The target was a WG repeat-containing protein from a Saprospiraceae bacterium: MIDRQGNPRTGRPYDQLWYAGEDRWAAELGGRYGYLDTAGQEIVPLQFEQVYSFSEGRAPYQQEQLWGYLDPDGNLITPPQFGLAWSFQNGLARVAFFEGIGFIDRSGKMAIRPDFLDVRDYSEGLARMQR

The starting binder was a nanobody: EVQLVESGGGVVQPGGSLRLSCAASGSISNIDVMAWYRQAPGKQRELVALIISDGSTRSADSVKGRFTISRVNAKDTVYLQMNSLRPEDTALYYCYMYQTVNKIVYLYWGQGTLVTVSS

Predicted structure:
Amino acid sequence: MIDRQGNPRTGRPYDQLWYAGEDRWAAELGGRYGYLDTAGQEIVPLQFEQVYSFSEGRAPYQQEQLWGYLDPDGNLITPPQFGLAWSFQNGLARVAFFEGIGFIDRSGKMAIRPDFLDVRDYSEGLARMQR
Amino acid sequence: EVQLVESGGGVVQPGGSLRLSCAASGSISNIDVMAWYRQAPGKQRELVALIISDGSTRSADSVKGRFTISRVNAKDTVYLQMNSLRPEDTALYYCYMYQTVNKIVYLYWGQGTLVTVSS
Repeated sequence: MIDRQGNPRTGRPYDQLWYAGEDRWAAELGGRYGYLDTAGQEIVPLQFEQVYSFSEGRAPYQQEQLWGYLDPDGNLITPPQFGLAWSFQNGLARVAFFEGIGFIDRSGKMAIRPDFLDVRDYSEGLARMQR
Repeated sequence: EVQLVESGGGVVQPGGSLRLSCAASGSISNIDVMAWYRQAPGKQRELVALIISDGSTRSADSVKGRFTISRVNAKDTVYLQMNSLRPEDTALYYCYMYQTVNKIVYLYWGQGTLVTVSS
């Protein structure tokens, strides 16, 4: 459990702890990242090199310099395979690798291939959603 | 504990070819990613190529068109065919496999095999 000051009630001292959206707290200890639930239970073990916040039931995680996506229950939606990964917006997430910029859907399937999309127009749509 | 064993490294002249191979010492089921990384002296380890469980591959721009990653179905074996080798390809090459079991990730690294491209 997380108390009113954001401290874990498990007694385990994390190096970093912050709210990552969707009833998940991101936690870091010794350079390893994961997520707790609001009760302070480690739902996603501290095993990743980096994690970001949840959006649309998905969060980017990094292992060995590559990004993938997981869900709030810790299920890995994609293995680490992208050079860069962005948050989900409108059912899609922007990803980058050597083929250029592409988009995946919430199941992790490539929905828009790099040579198929005008990335600028889609990025403007994502910016409108950030307000 | 399963270990990865690389082979196929050596000394080669520029323009030459080598084929690296990597096999697990035991059986690893349902590997999500197989990859090769390399580390040159004084540099950070970098991805060379990866292959994921659906068969798709990715390669670093510096090796695209020259290196090909492949896997043997029914075995936990991955290969890196390196063609048109250049002095800047000189590095220690590491085999890497990524497996997820019940939300726990298991990372497997080889000890590395040295590739030297001498002019």

In the starting model, the binder's CDR3 loop made backbone hydrogen bonds to target Gln47 and covered a largely nonpolar patch around target Phe48, Leu76 and Pro80. CDR1 met target Pro79, CDR2 reached target Gln81 and Phe97, and framework aromatics lay against target Glu64.

Residues are numbered sequentially along each chain, not by an antibody scheme. All structures and changes in binding here were computed, and none was measured.

## Design 1: positions 58 and 105

With histidine in place of Arg58 and isoleucine in place of Val105, the binder ranked far lower than the start. Arg58 had rested on target Phe97, and Val105 on target Gln47 and Phe48. The variant could not be placed reliably, and neither substitution could be singled out.

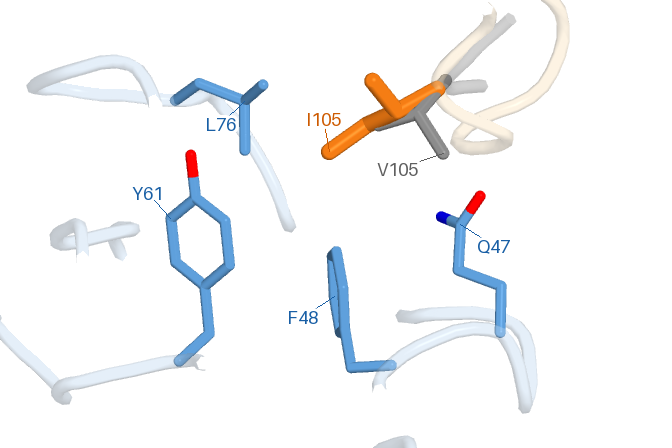
Isoleucine in place of Val105 is shown near target Gln47, Phe48, Tyr61 and Leu76, with the old side chain gray, the new one orange and the target blue. These views use one predicted model apiece and draw its polar contacts as dashes; the description keeps to bonds found in a majority of the models.

## Design 2: position 32

Glutamate in place of Asp32 left the ranking about the same. The longer CDR1 side chain lay against target Pro79, which aspartate had only grazed, and binder Arg58 gained a hydrogen bond to target Gln81. Neither contact brought a clear benefit.

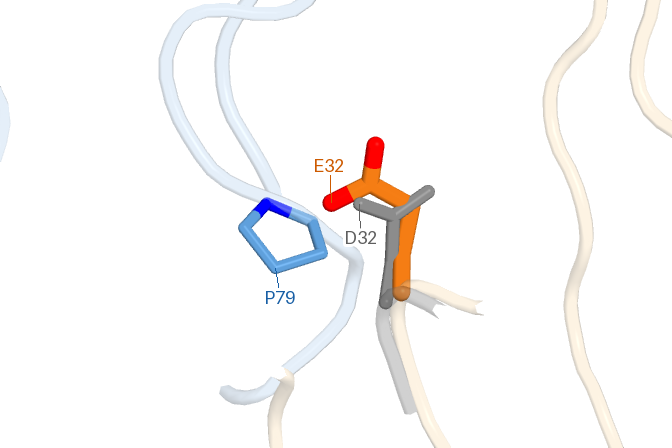
Glutamate in place of Asp32 is shown beside target Pro79.

## Design 3: position 104

Valine in place of Ile104 came out level with the start. The shorter side chain only brushed target Pro45 and Gln47, while binder Arg58 again bonded to target Gln81. Looser packing on target Pro45 seemed tolerable.

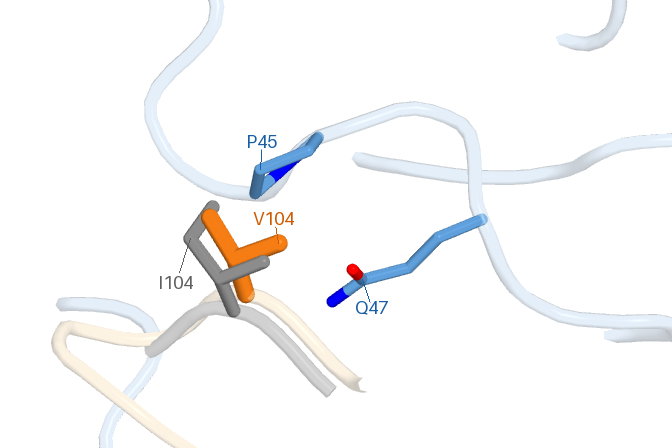
Valine in place of Ile104 is shown with target Pro45 and Gln47.

## Design 4: positions 32, 96, 100 and 103

Glutamine in place of Asp32, histidine in place of Tyr96, isoleucine in place of Thr100 and proline in place of Lys103 came out far behind in the prediction. No dependable pose emerged. Lys103 had hydrogen-bonded to target Gln47 and Asp73, so proline, which restricts the backbone and lacks an amide hydrogen, was a plausible but unisolated cause.

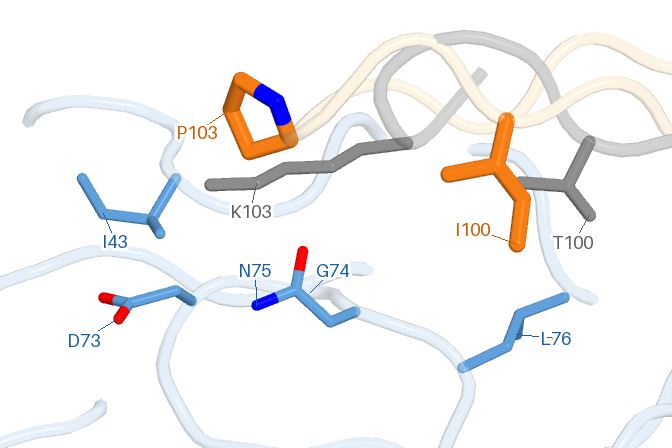
Proline in place of Lys103 and isoleucine in place of Thr100 are shown near target Asp73, Gly74 and Leu76.

## Design 5: position 59

Asparagine in place of Ser59 made little difference to the ranking. Both residues merely skimmed the target loop around Phe97 and Phe98. Binder Tyr98 lost its hydrogen bond to target Tyr61 at no evident cost.

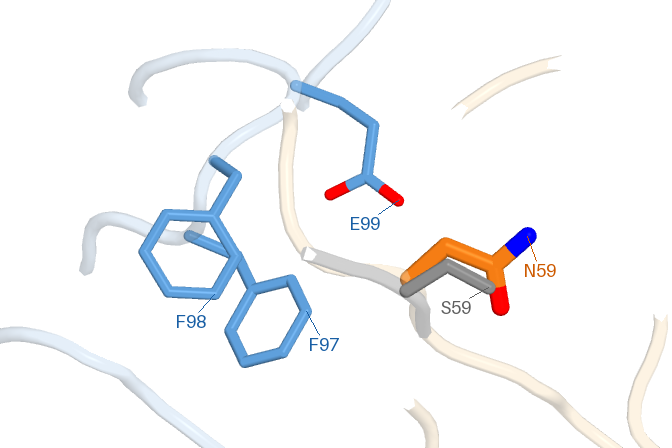
Asparagine in place of Ser59 is shown with target Phe97, Phe98 and Glu99.

## Design 6: position 50

Threonine in place of Leu50 ranked far lower, leaving the start as the running best. Leucine had touched target Leu66 and Gln81 only lightly, and the variant had no reliable pose, so contacts did not explain the drop. Leucine may have supported neighbouring binder side chains.

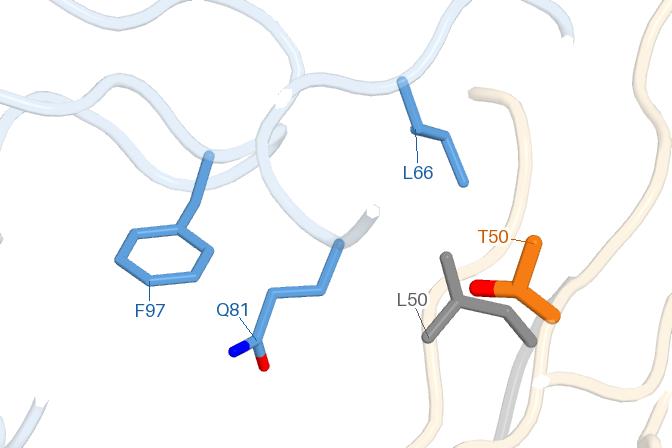
Threonine in place of Leu50 is shown near target Leu66, Gln81 and Phe97.

## Design 7: position 98

Phenylalanine in place of Tyr98 ranked higher and became the running best. The CDR3 ring stayed against target Gln63, Leu76 and Pro80, but gave up the hydrogen bond to target Tyr61. Burying a hydroxyl strips it of water, and in these largely nonpolar surroundings the bond probably did not repay that cost.

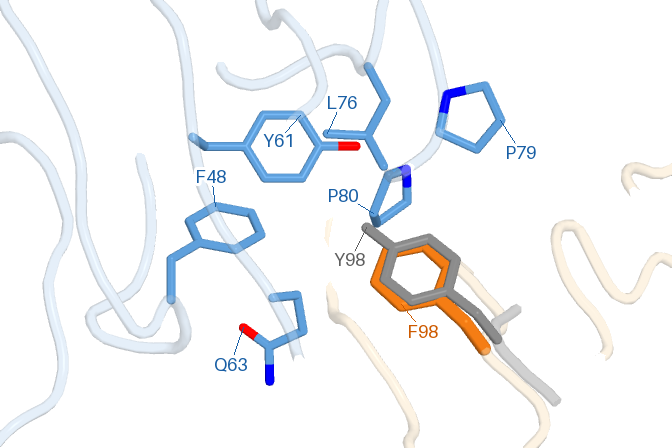
Phenylalanine in place of Tyr98 is shown among target Tyr61, Gln63, Leu76 and Pro80.

## Design 8: position 107

With glutamine in place of Leu107, the design roughly tied with the running best. Both side chains lay on target Gln63, suggesting that this contact did not require a hydrophobic residue.

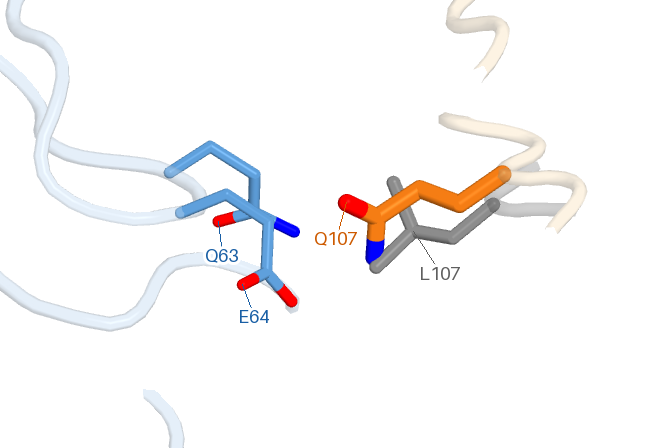
Glutamine in place of Leu107 is shown beside target Gln63 and Glu64.

## Design 9: positions 100 and 101

Valine in place of Thr100 and arginine in place of Val101 came out ahead in the prediction, and both were carried forward. Valine kept threonine's contact with target Leu76 while trading a hydroxyl for a methyl, plausibly a better match for leucine. Position 101 had no lasting target contact before or after, and a charge may have suited it. Their contributions were not separated.

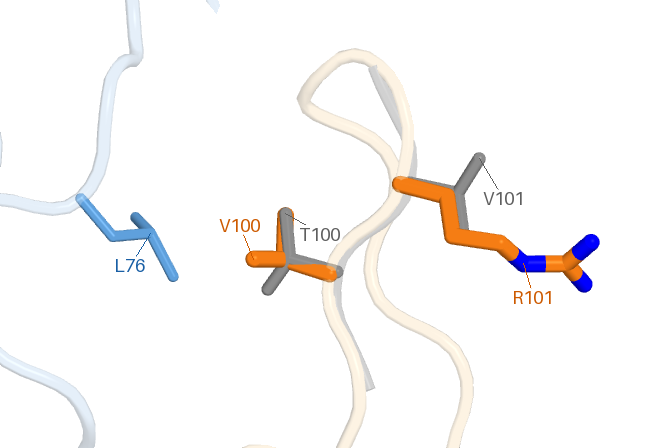
Valine in place of Thr100 and arginine in place of Val101 are shown with target Leu76.

## Design 10: position 50

Methionine in place of Leu50 fell far behind the running best in the prediction. It kept the contact leucine now made with target Leu66 and added target Gln81, but binder Leu47 came off target Phe97. Since smaller, polar threonine had also fared badly, leucine's particular shape seemed to matter.

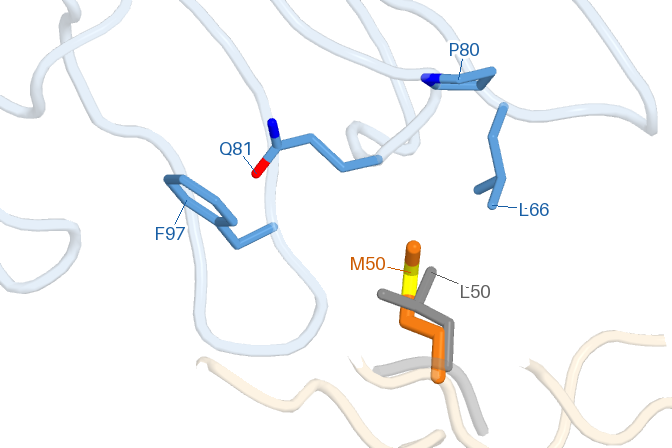
Methionine in place of Leu50 is shown with target Leu66, Gln81 and Phe97.

## Design 11: positions 33, 58, 59 and 96

Leucine in place of Val33, glutamine in place of Arg58, lysine in place of Ser59 and isoleucine in place of Tyr96 together ranked far lower. Residues resting on target Pro79, Phe97 and Glu64 had all changed at once. Without a trustworthy pose, the cause stayed unresolved.

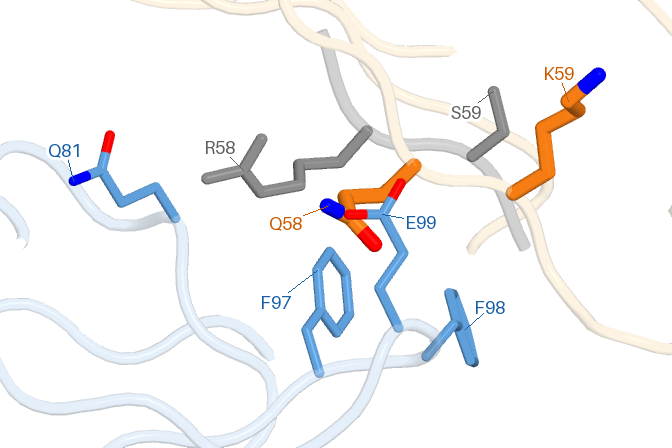
Glutamine in place of Arg58 and lysine in place of Ser59 are shown near target Phe97, Phe98 and Glu99.

## Design 12: positions 33 and 107

Leucine in place of Val33 and glutamine in place of Leu107 came out about even, so the running best stood. The contact at position 33 moved from target Pro79 to Pro80, Gln107 hydrogen-bonded to target Gln63, and binder Leu50 reached target Gln81. Extra contacts again did not ensure a higher rank.

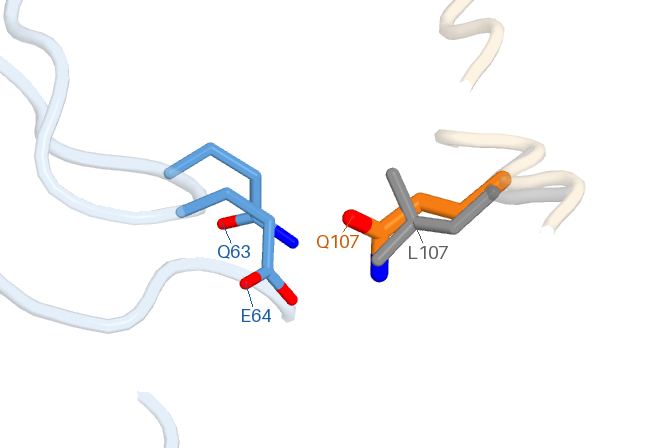
Glutamine in place of Leu107 is shown with target Gln63 and Glu64.

## Design 13: positions 50, 58, 105 and 107

Isoleucine in place of Leu50, leucine in place of Arg58, glutamine in place of Val105 and serine in place of Leu107 put the design far behind in the prediction. Its placement was uncertain. Losing Leu50 had been costly before, and a polar amide may have suited target Phe48 poorly, but any of the four could have contributed.

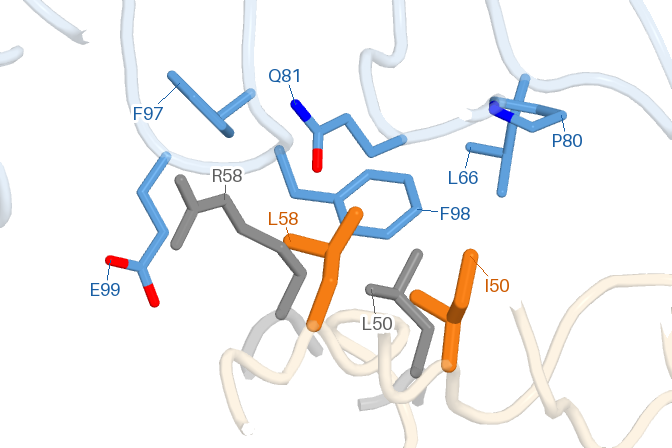
Leucine in place of Arg58 and isoleucine in place of Leu50 are shown near target Leu66, Gln81 and Phe97.

## Design 14: positions 32, 33, 102 and 107

Glutamate in place of Asp32, leucine in place of Val33, glycine in place of Asn102 and glutamine in place of Leu107 ranked higher, and all entered the running best. Glu32 and Leu33 covered target Pro79 and Pro80 respectively, Gln107 stayed on target Gln63, and binder Lys103 gained contact with target Pro45.

Gly102, like the asparagine, made no steady contact, though it may have eased a turn in CDR3. The other substitutions had been neutral in earlier designs, so the gain could have come from glycine or from the combination.

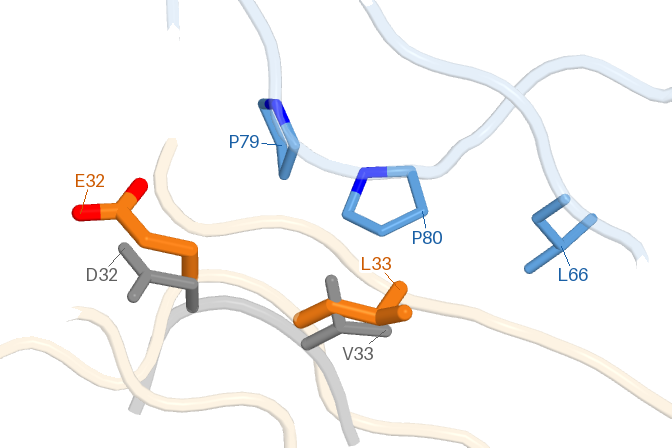
Leucine in place of Val33 and glutamate in place of Asp32 are shown with target Leu66, Pro79 and Pro80.

## Design 15: positions 103 and 107

With methionine in place of Lys103 and lysine in place of Gln107, the design ranked far lower. It had no convincing pose. Methionine's side chain could not have reproduced lysine's hydrogen bond to the backbone of target Asp73, although the new charge near target Gln63 may also have mattered.

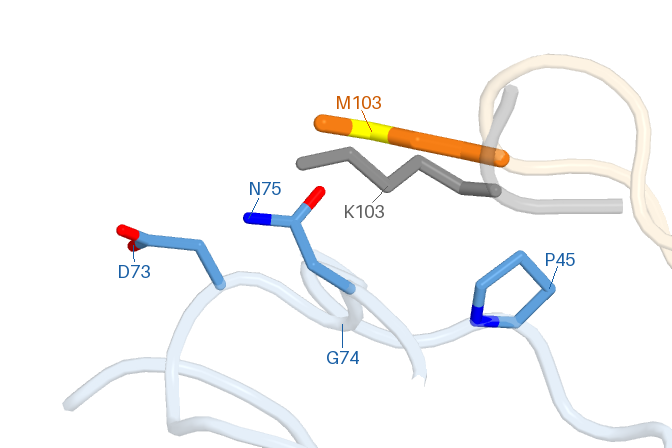
Methionine in place of Lys103, laid onto the earlier design's pose, is shown with target Pro45, Asp73 and Gly74.

## Design 16: positions 52 and 104

Valine in place of Ile52 and threonine in place of Ile104 came out behind in the prediction. Val52 still met target Pro79 and Gln81, and binder Phe98 gained target Pro79, but Thr104 left target Pro45 and only grazed target Gln47. Valine had been tolerated at 104, so threonine's polarity or the trimming at 52 seemed likelier causes than the lost contact alone.

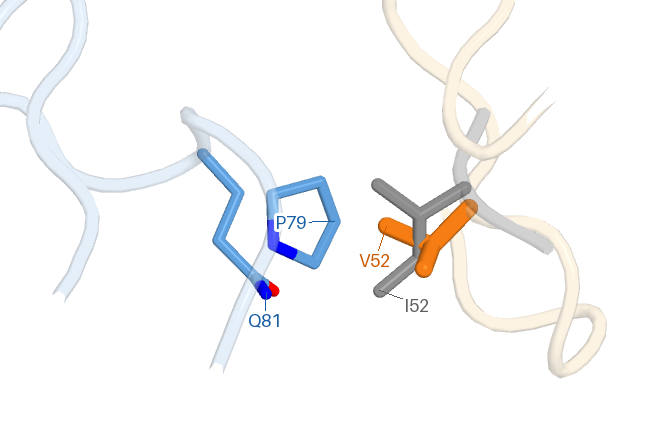
Valine in place of Ile52 is shown beside target Pro79 and Gln81.

## Design 17: positions 33 and 58

Isoleucine in place of Leu33 and tyrosine in place of Arg58 ranked lower. Ile33 touched target Pro79 as well as Pro80, and Tyr58 remained on target Phe97. However, binder Ile52 lost target Pro79 and binder Lys103 lost target Pro45, suggesting a poorer fit across the wider interface.

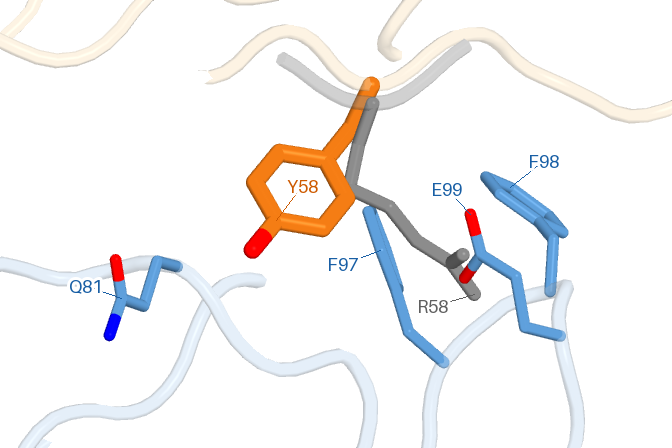
Tyrosine in place of Arg58 is shown with target Gln81, Phe97 and Phe98.

## Design 18: positions 96 and 105

Histidine in place of Tyr96 and leucine in place of Val105 came out far behind in the prediction. His96 scarcely reached target Glu64. Leu105 kept its backbone bond to target Gln47 but spread onto target Gln63, Leu76 and Pro80, while binder Phe98 lost target Leu76 and binder Leu33 shifted from target Pro80 to Gln81. Leucine may have crowded its neighbours, though the smaller ring at 96 could equally have been responsible.

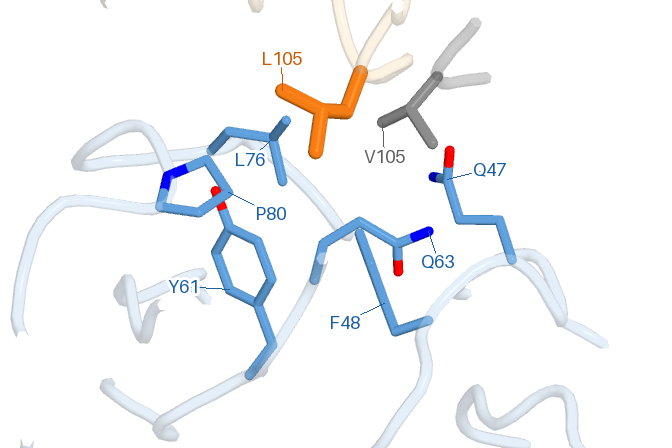
Leucine in place of Val105 is shown among target Gln47, Phe48, Gln63, Leu76 and Pro80.

## The overall best

Design 14 was the overall best: EVQLVESGGGVVQPGGSLRLSCAASGSISNIELMAWYRQAPGKQRELVALIISDGSTRSADSVKGRFTISRVNAKDTVYLQMNSLRPEDTALYYCYMFQVRGKIVYQYWGQGTLVTVSS

It carried Glu32, Leu33, Phe98, Val100, Arg101, Gly102 and Gln107, and ranked far higher than the start. Its interface was predicted with moderate confidence.

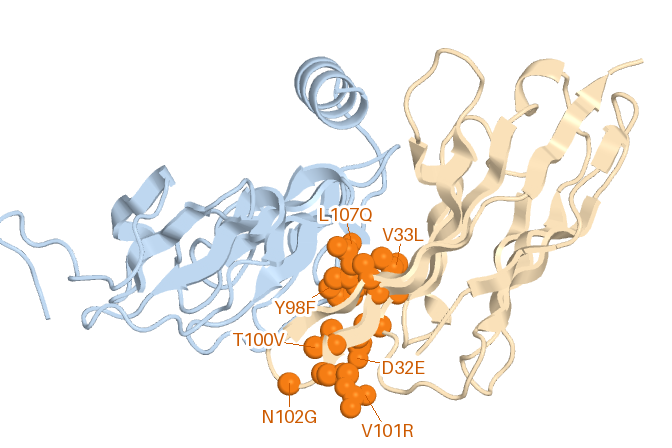
The whole final complex is shown with the target pale blue, the binder pale orange and the side chains that differ from the start as orange spheres.

## What the predictions favored

The predictions favored nonpolar CDR3 side chains over target Phe48, Leu76 and Pro80. The clearest preference was phenylalanine over tyrosine at binder position 98, accompanied in the best design by valines at 100 and 105. Binder Lys103 and Val105 supplied backbone hydrogen bonds to target Gln47, with the lysine also bonding to target Asp73. Binder Tyr37, Tyr96 and Trp109 surrounded target Glu64, which formed a salt bridge with binder Arg45.

In CDR2, the predictions favored leucine at 50, beside target Leu66. There was more latitude at binder positions 32 (aspartate or glutamate), 33 (valine or leucine), 59 (serine or asparagine), 104 (isoleucine or valine) and 107 (leucine or glutamine).

The clearest substitutions to avoid were threonine or methionine in place of Leu50. Every design that replaced binder Arg58, Tyr96, Lys103 or Val105 also ranked lower, so the predictions favored keeping them, although none was changed alone.